# An antibody Fv against 3-aminobutyryl-CoA ammonia lyase

The target is 3-aminobutyryl-CoA ammonia lyase from Lentzea aerocolonigenes, and the binder is an antibody Fv with a heavy and a light chain. All structures and binding effects described here are inferred by computation, not observed in experiments.

Target sequence: MTTASLRVRIGGEEGHYGGGLVDGARVLKLFGDVLTEITVRTDGDEGLLSEYTEVKFHAPVRPGDFIEARGSVVRETRLRRVVELTAHKVIAARPDKAETAAEVLAEPELVCTATATTVVPREGS

Starting design: VH: QVQLVQSGAEVKKPGASVKVSCKASGYTSTNIIINWVRQAPGQGLEWIGWIKFKTGFTKYNEKFKGRVTMTRDTSISTAYMELSRLRSDDTAVYYCATDANYTILVLAYWGQGTLVTVSS VL: DIQMTQSPSSLSASVGDRVTITCKASQNIDDYLAWFQQKPGKAPKALIYSATNLQSGVPSRFSGSGSGTDFTLTISSLQPEDFATYYCQQVSSAPETFGQGTKLEIK

Predicted complex (target, then binder):
């Protein structure tokens, strides 16, 4: 079973909605990178994102959070990789305690789940 | 039109290896996937694996893992399937086949087949 | 591994008959199913992709139905050139597997 993961710290410049929250699209950007790695591992090609069949946001993300995105191939045909994706907050920013404070979470907090399909085109598109 | 032309029939002894070739022509992209399927006399079809022509990446049926190797030579548009440590139940017609295009998941183009006979 | 079971194993019918052949998957394969026709001494010919879609150049008397685990190939009016062996193939996950085949004989 092919898997890939990516952990990033969300920068201060990525704030949205007045700077206190991060747009859900940023999490989808992480998923895009995970999907690309999966397609490289299965096909030797970056591939194309064909579709998301489900995306659910479970918790907010803030600048300073560390987010870990993980993808796991759940169906692999000759043409398509169907991937289940999760994103967890593993370190939470704590500006309520101090400007630069952060907390390593005892249990990672689920922030997003998705299912996506990637393809590697055989003909020019 | 995609056309797949395979190498000729082979007779082998148990324990030997065989390498079947499949020359592809008439396609518009080097990113084709060549599948190998076999059929023992009077029996059904059995998928062996595929090779991605552009990258050389492979997927094998675990039944054949350790005995099958798929390769390709892009300069002559040819894919190869090598089966080692042959035994009598490997006697079959070996086909190469590919999909219609990148969105249609069906083996639309087939080679003519290569009979491999394994006998003592 | 996903097992594909075809029914019947063989079948006799007359020209003009409606013929149905079924294929059952051991687990859900959505619509990742193809149908093939094979005549003696020849490579298989694709008939149906994605369970229900007619492959280019295949006569309209052929049709496919079903999704999930239960699939059917139908020939609405059997022609003399339709006697052959028919195979379903799941393409949902490796190893890709074929049904054992259905031999269609003309009475």
């Amino acid at each position: 079973m092919t898997t890939a993961s990516l952990r990033v710290r969300i920068g201060g410049e990525e704030g949205h909605y007045g700077g206190g929250l991060v747009d859900g699209a940023r999490v989808l950007k992480l998923f895009g990178d995970v999907l690309t790695e999966i397609t490289v591992r299965t096909d030797g090609d970056e591939g194309l994102l064909s579709e998301y069949t489900e995306v659910k946001f479970h918790a907010p993300v803030r600048p300073g959070d560390f987010i870990e995105a993980r993808g796991s191939v759940v169906r692999e045909t000759r043409l398509r990789r169907v991937v289940e994706l999760t994103a967890h907050k593993v370190i939470a920013a704590r500006p309520d305690k101090a400007e630069t404070a952060a907390e390593v979470l005892a249990e990672p907090e689920l922030v997003c789940t998705a299912t996506a399909t990637t393809v590697v085109p055989r003909e020019g598109s | 039109q995609v056309q797949l032309v395979q190498s000729g029939a082979e007779v082998k002894k148990p324990g030997a290896s065989v390498k079947v070739s499949c020359k592809a022509s008439g396609y518009t992209s080097t990113n084709i996937i060549i599948n190998w399927v076999r059929q023992a006399p009077g029996q059904g079809l059995e998928w062996i694996g595929w090779i991605k022509f552009k990258t050389g990446f492979t997927k094998y049926n675990e039944k054949f893992k350790g005995r099958v190797t798929m390769t390709r030579d892009t300069s002559i548009s040819t894919a190869y399937m090598e089966l080692s440590r042959l035994r009598s139940d490997d006697t079959a017609v070996y086909y190469c086949a590919t999909d219609a295009n990148y969105t249609i998941l069906v083996l639309a183009y087939w080679g003519q087949g290569t009979l491999v006979t394994v006998s003592s | 591994d996903i097992q594909m079971t075809q029914s019947p194993s063989s079948l006799s019918a007359s020209v003009g008959d409606r013929v149905t052949i079924t294929c059952k998957a051991s687990q859900n394969i959505d619509d990742y199913l193809a149908w093939f026709q094979q005549k003696p001494g020849k490579a298989p010919k694709a008939l149906i992709y994605s369970a229900t879609n007619l492959q280019s150049g295949v006569p309209s008397r052929f049709s496919g139905s079903g999704s999930g685990t239960d699939f059917t190939l139908t020939i609405s009016s059997l022609q003399p050139e339709d006697f052959a062996t028919y195979y379903c193939q799941q393409v949902s996950s490796a190893p890709e597997t074929f049904g054992q085949g259905t031999k269609l004989e003309i009475k």

Residues are numbered sequentially along each chain, not by an antibody scheme, and binder residues are marked heavy or light.

The site comprises three stretches of the target. V40 to D45 form the end of a helix and an adjoining loop, R75 to R81 form an arginine-rich loop with its flanking strands, and V119 to E123 run from a strand into another loop. In the starting design, target R78 forms salt bridges with heavy D99 and light E96 and lies against heavy I33, N35, W50 and L107. Each variant is made from the running best and compared with it.

## CDR-H3, CDR-L3 and the arginine-rich loop

The first variant combines heavy L105E with light A94P. In terms of predicted binding, the pair makes the binder superior to the starting design, and it becomes the running best. The leucine merely rests against target T77, R78 and L79. Glutamate still lies along R78 and L79, but it also hydrogen-bonds to their backbone and to T77, and forms a salt bridge with R80. Light 94 only grazes target E76 as either alanine or proline. The glutamate is therefore the likelier source of the gain, although the mutations are not tested separately.

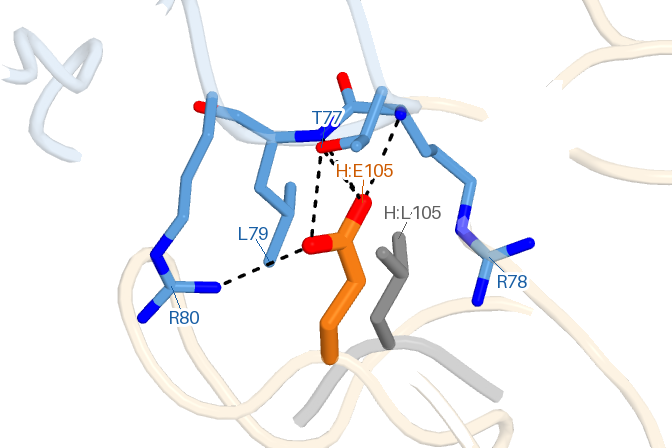
Heavy L105E, with the old side chain in gray, the new one in orange and target T77, R78, L79 and R80 in blue. These views use one predicted model apiece and draw its polar contacts as dashes; only those that persist from model to model count as bonds in the text.

The heavy E105K variant's predicted grip on the target is far looser than before. No reliable binding arrangement emerges, so the lysine's contacts cannot be described. The reversal presumably forfeits the glutamate's polar network while bringing a positive charge toward target R78 and R80.

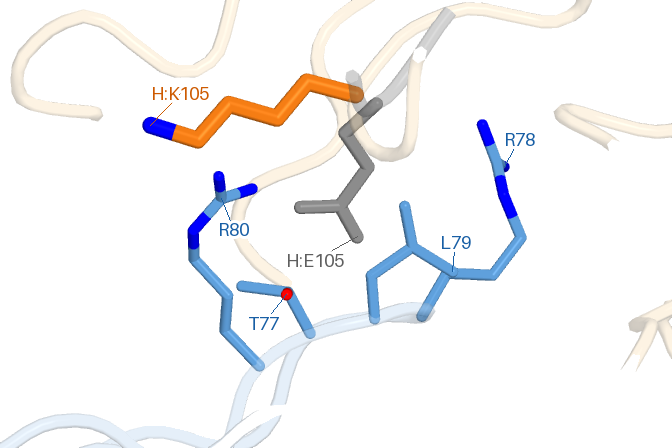
Heavy E105K, laid onto the earlier design's pose, with target T77, R78, L79 and R80.

As I read the prediction, light S93Q is a non-event for binding. Neither serine nor glutamine holds a lasting contact with the target, which probably explains the tolerance. The serine is retained.

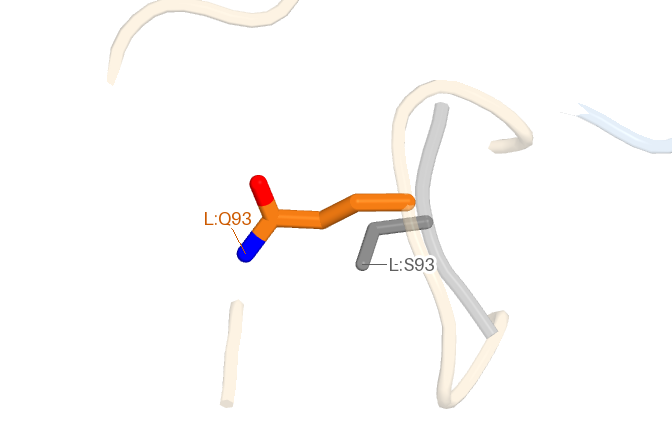
Light S93Q, with no target residue near enough to be drawn.

With heavy V106P, the modelled binder appears to bind the target less tightly. Both residues only brush target R78, so direct contact does not explain the loss. Proline restricts the backbone and may disturb the loop beside heavy E105. Contacts also shift in CDR-H2, where heavy K52 and K54 lose hydrogen bonds to the target backbone and heavy T55 gains one. The valine stays.

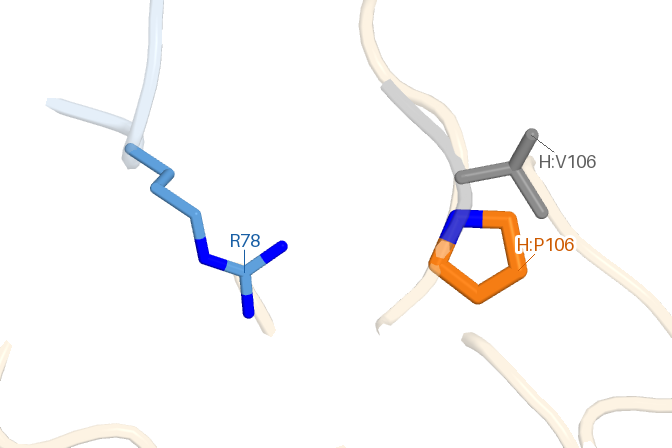
Heavy V106P beside target R78.

In terms of binding the target, heavy L107R is predicted to make the binder far inferior to the running best. The leucine lies against target R78, whereas the arginine variant cannot be placed on the target with confidence. A plausible cause is repulsion from a long, positive side chain introduced where the binder receives a target arginine.

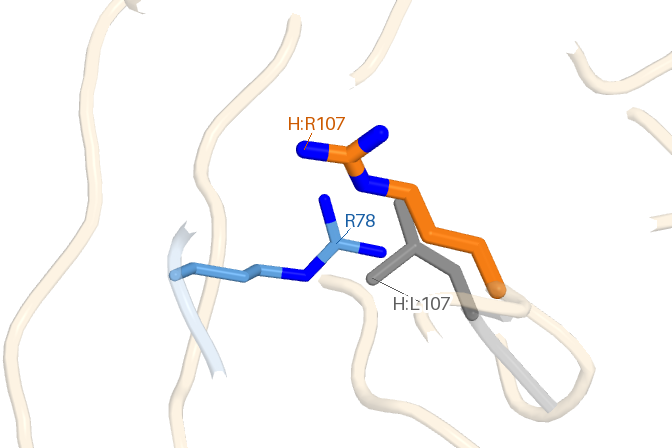
Heavy L107R beside target R78.

The heavy E105P variant's computed grip is looser than that of the running best. Proline barely reaches target R78 and L79 and makes neither the glutamate's hydrogen bonds nor its salt bridge. The backbone of heavy T103 also loses its hydrogen bond to target R80. Removing the acid thus seems costly even without charge reversal, though proline's rigidity may contribute. Heavy E105 is kept.

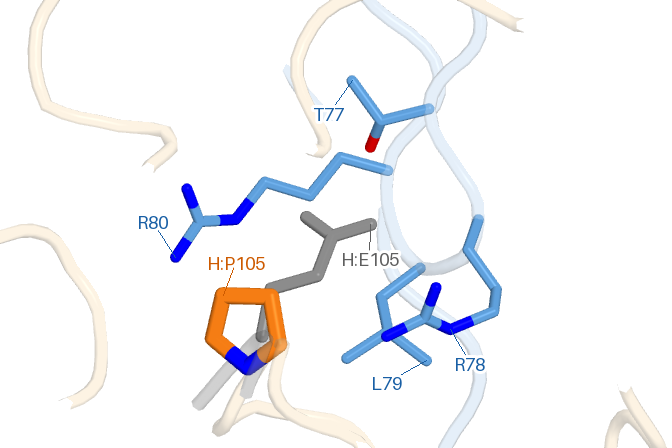
Heavy E105P with target T77, R78, L79 and R80.

## Around target D43 and R122

On my reading of the model, heavy K52L is a gain for binding, and it is carried forward. The lysine forms salt bridges with target D43 and E76 and a hydrogen bond to the T42 backbone, but it also sits near the positive R81. Leucine simply rests against D43, while nearby heavy T55 gains a hydrogen bond to that residue's backbone. Relief from repulsion, and from the cost of partly burying a charge, may outweigh the lost polar contacts.

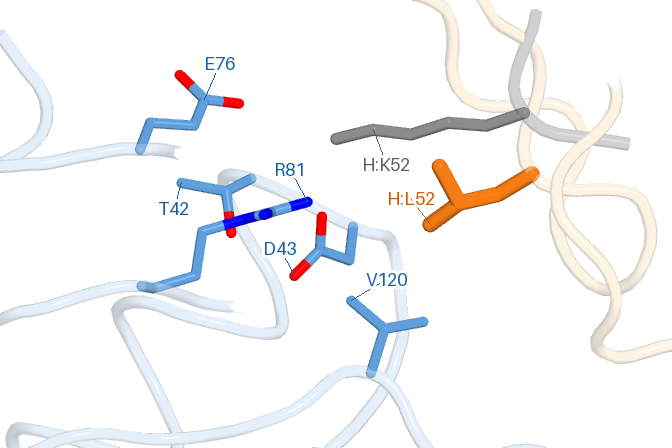
Heavy K52L among target T42, D43, E76, R81 and V120.

With heavy Y102T, the binder is expected to bind the target more tightly, and this variant becomes the running best. Tyrosine leans on target R122, whereas threonine only skims L79. These contacts do not account for the improvement, although a smaller residue may be easier to accommodate in the loop.

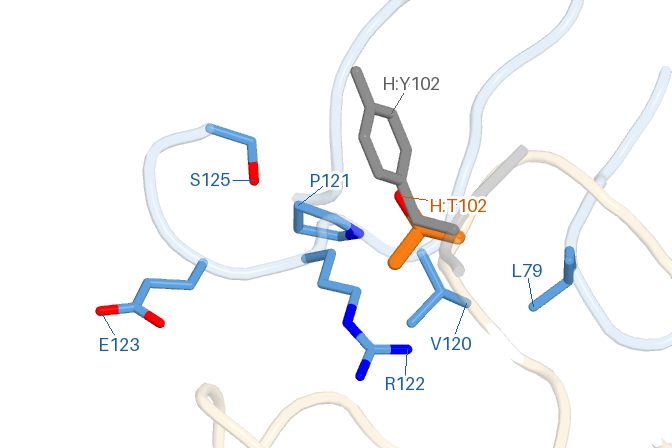
Heavy Y102T with target L79, V120, P121, R122, E123 and S125.

## The charged contacts of target E76 to R80

The next variant pairs heavy D99G with heavy E105D. For predicted binding, it is inferior to the running best, and neither mutation is kept. Glycine gives up the packing and salt bridge that heavy D99 makes with target R78. Aspartate at heavy 105, one methylene shorter than glutamate, pairs with R78 instead of R80 and loses the hydrogen bonds to T77 and the loop backbone. The bond from heavy T103 to target R80 also disappears. Either mutation, or both, could be responsible.

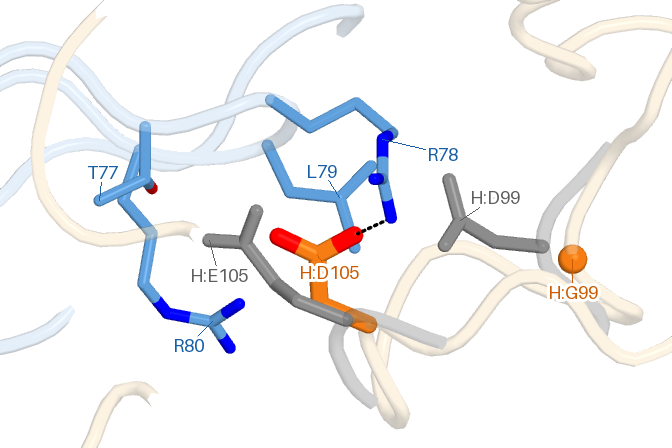
Heavy D99G and E105D with target T77, R78, L79 and R80.

The heavy K59I variant's modelled hold on the target is much looser than before. Lysine forms a salt bridge with target E76, which isoleucine scarcely touches. No other contact changes, so this charge pair appears important. Replacing lysine with a hydrophobic residue thus has opposite effects at heavy 52 and 59, perhaps because only the former lies close to a positive target residue.

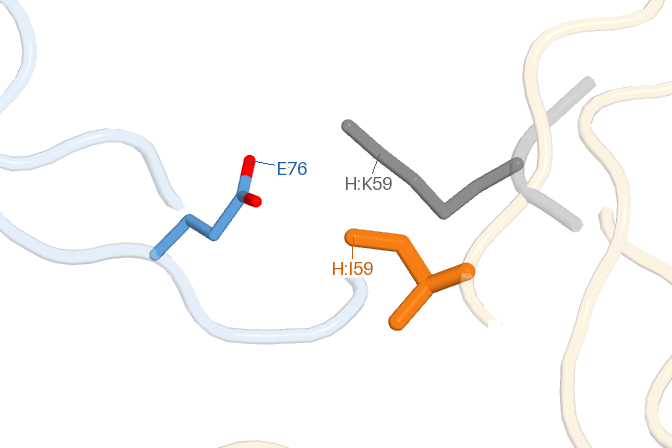
Heavy K59I beside target E76.

## The heavy loops around target R78 and L79

I take the prediction for heavy I33Y to be a gain for binding, and the mutation joins the running best. Isoleucine contacts only target R78. Tyrosine lies against both R78 and L79 and hydrogen-bonds to D43 and R81, linking the helix end to the arginine-rich stretch. A ring tipped with a hydroxyl seems well suited to this mixed surface, even though heavy N35 loses a hydrogen bond to target R78.

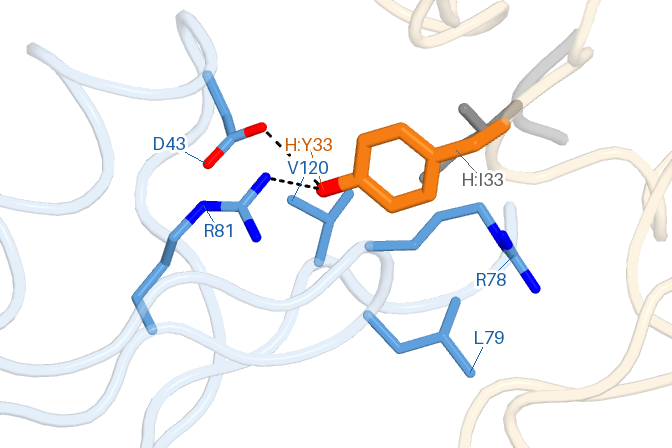
Heavy I33Y among target D43, R78, L79, R81 and V120.

With heavy T102H, the binder is predicted to bind about as tightly as before. In the running best, the threonine now rests against target R122, and histidine does the same. As with tyrosine earlier, a ring offers no evident advantage here, and threonine remains.

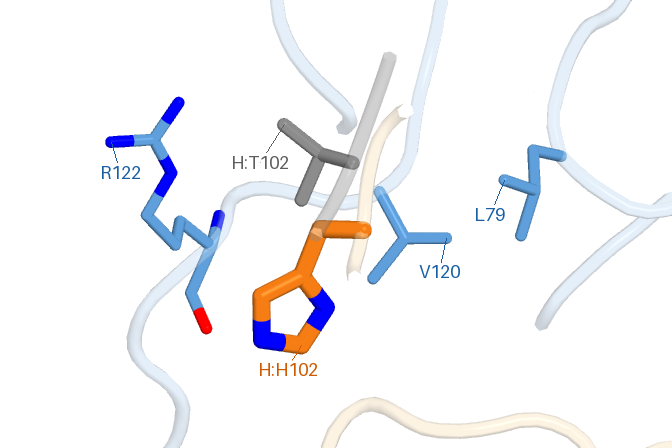
Heavy T102H with target L79, V120 and R122.

In terms of computed binding, heavy L107D leaves the binder inferior to the running best. Aspartate trades the leucine's packing against target R78 for a salt bridge, while heavy Y33 hydrogen-bonds to R78 instead of D43 and R81. Since R78 already pairs with heavy D99 and light E96, another acid may add little. Both charges tried at heavy 107 fare worse than leucine, suggesting that its nonpolar surface is what matters.

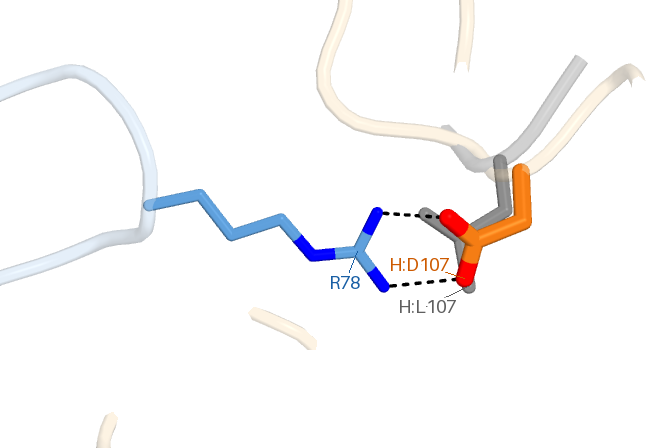
Heavy L107D beside target R78.

The heavy T103G variant's predicted grip is essentially no tighter or looser than before. This position hydrogen-bonds to target R80 through its backbone, and glycine preserves that bond. The side chain appears dispensable, but the mutation is not carried forward.

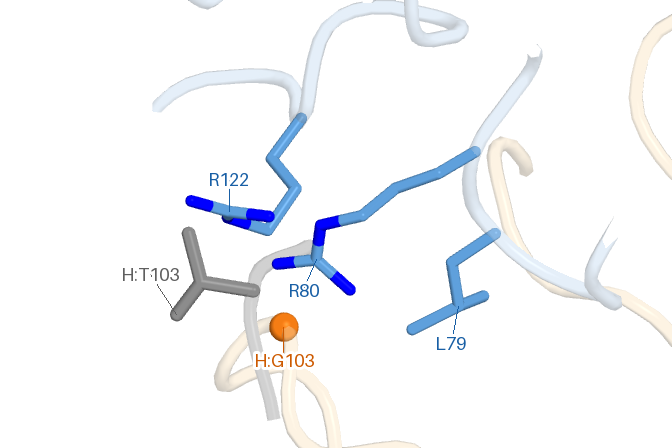
Heavy T103G with target L79, R80 and R122.

## CDR-H2 and the helix end

As I interpret the model, heavy F57W is a large loss for binding. Phenylalanine and tryptophan both cover target T42, D43 and G44, so the local contacts offer no clear explanation. Farther away, the backbone of heavy A100 loses its hydrogen bond to target R122, and heavy E105 exchanges a bond to the R78 backbone for one to the R80 backbone. The bulkier ring may shift how the Fv sits.

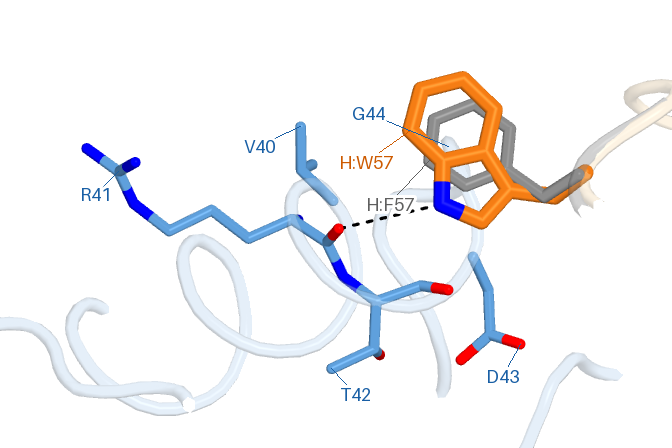
Heavy F57W against target V40, R41, T42, D43 and G44.

## The interface as a whole

The best design overall carries heavy I33Y, K52L, Y102T and L105E together with light A94P. It is predicted to bind far better than the starting design, and its interface is modelled with confidence.

Final design: VH: QVQLVQSGAEVKKPGASVKVSCKASGYTSTNIYINWVRQAPGQGLEWIGWILFKTGFTKYNEKFKGRVTMTRDTSISTAYMELSRLRSDDTAVYYCATDANTTIEVLAYWGQGTLVTVSS VL: DIQMTQSPSSLSASVGDRVTITCKASQNIDDYLAWFQQKPGKAPKALIYSATNLQSGVPSRFSGSGSGTDFTLTISSLQPEDFATYYCQQVSSPPETFGQGTKLEIK

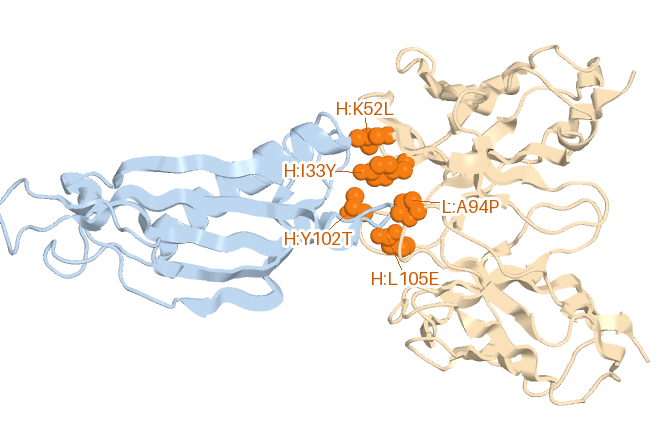
The final complex, with the target in pale blue, the binder in pale orange and the side chains that differ from the start as orange spheres.

The predictions favor a binder organized around the target's arginine-rich loop. Glutamate at heavy 105 reaches both the loop backbone and R80, while heavy D99 and light E96 pair with R78, and heavy W50 and L107 give it nonpolar cover. Tyrosine at heavy 33 connects this region to target D43, and lysine at heavy 59 meets target E76. Light D30 and Y32 contact target R75, though neither is varied. Near the helix end, the models prefer leucine at heavy 52 and phenylalanine at heavy 57. Threonine suffices at heavy 102, and heavy 103 and light 93 tolerate the substitutions tried.

The predictions disfavor lysine at heavy 105, either charge at heavy 107, proline at heavy 105 or 106, tryptophan at heavy 57 and loss of the heavy 59 salt bridge. They also argue against removing the acid at heavy 99 while shortening the one at heavy 105.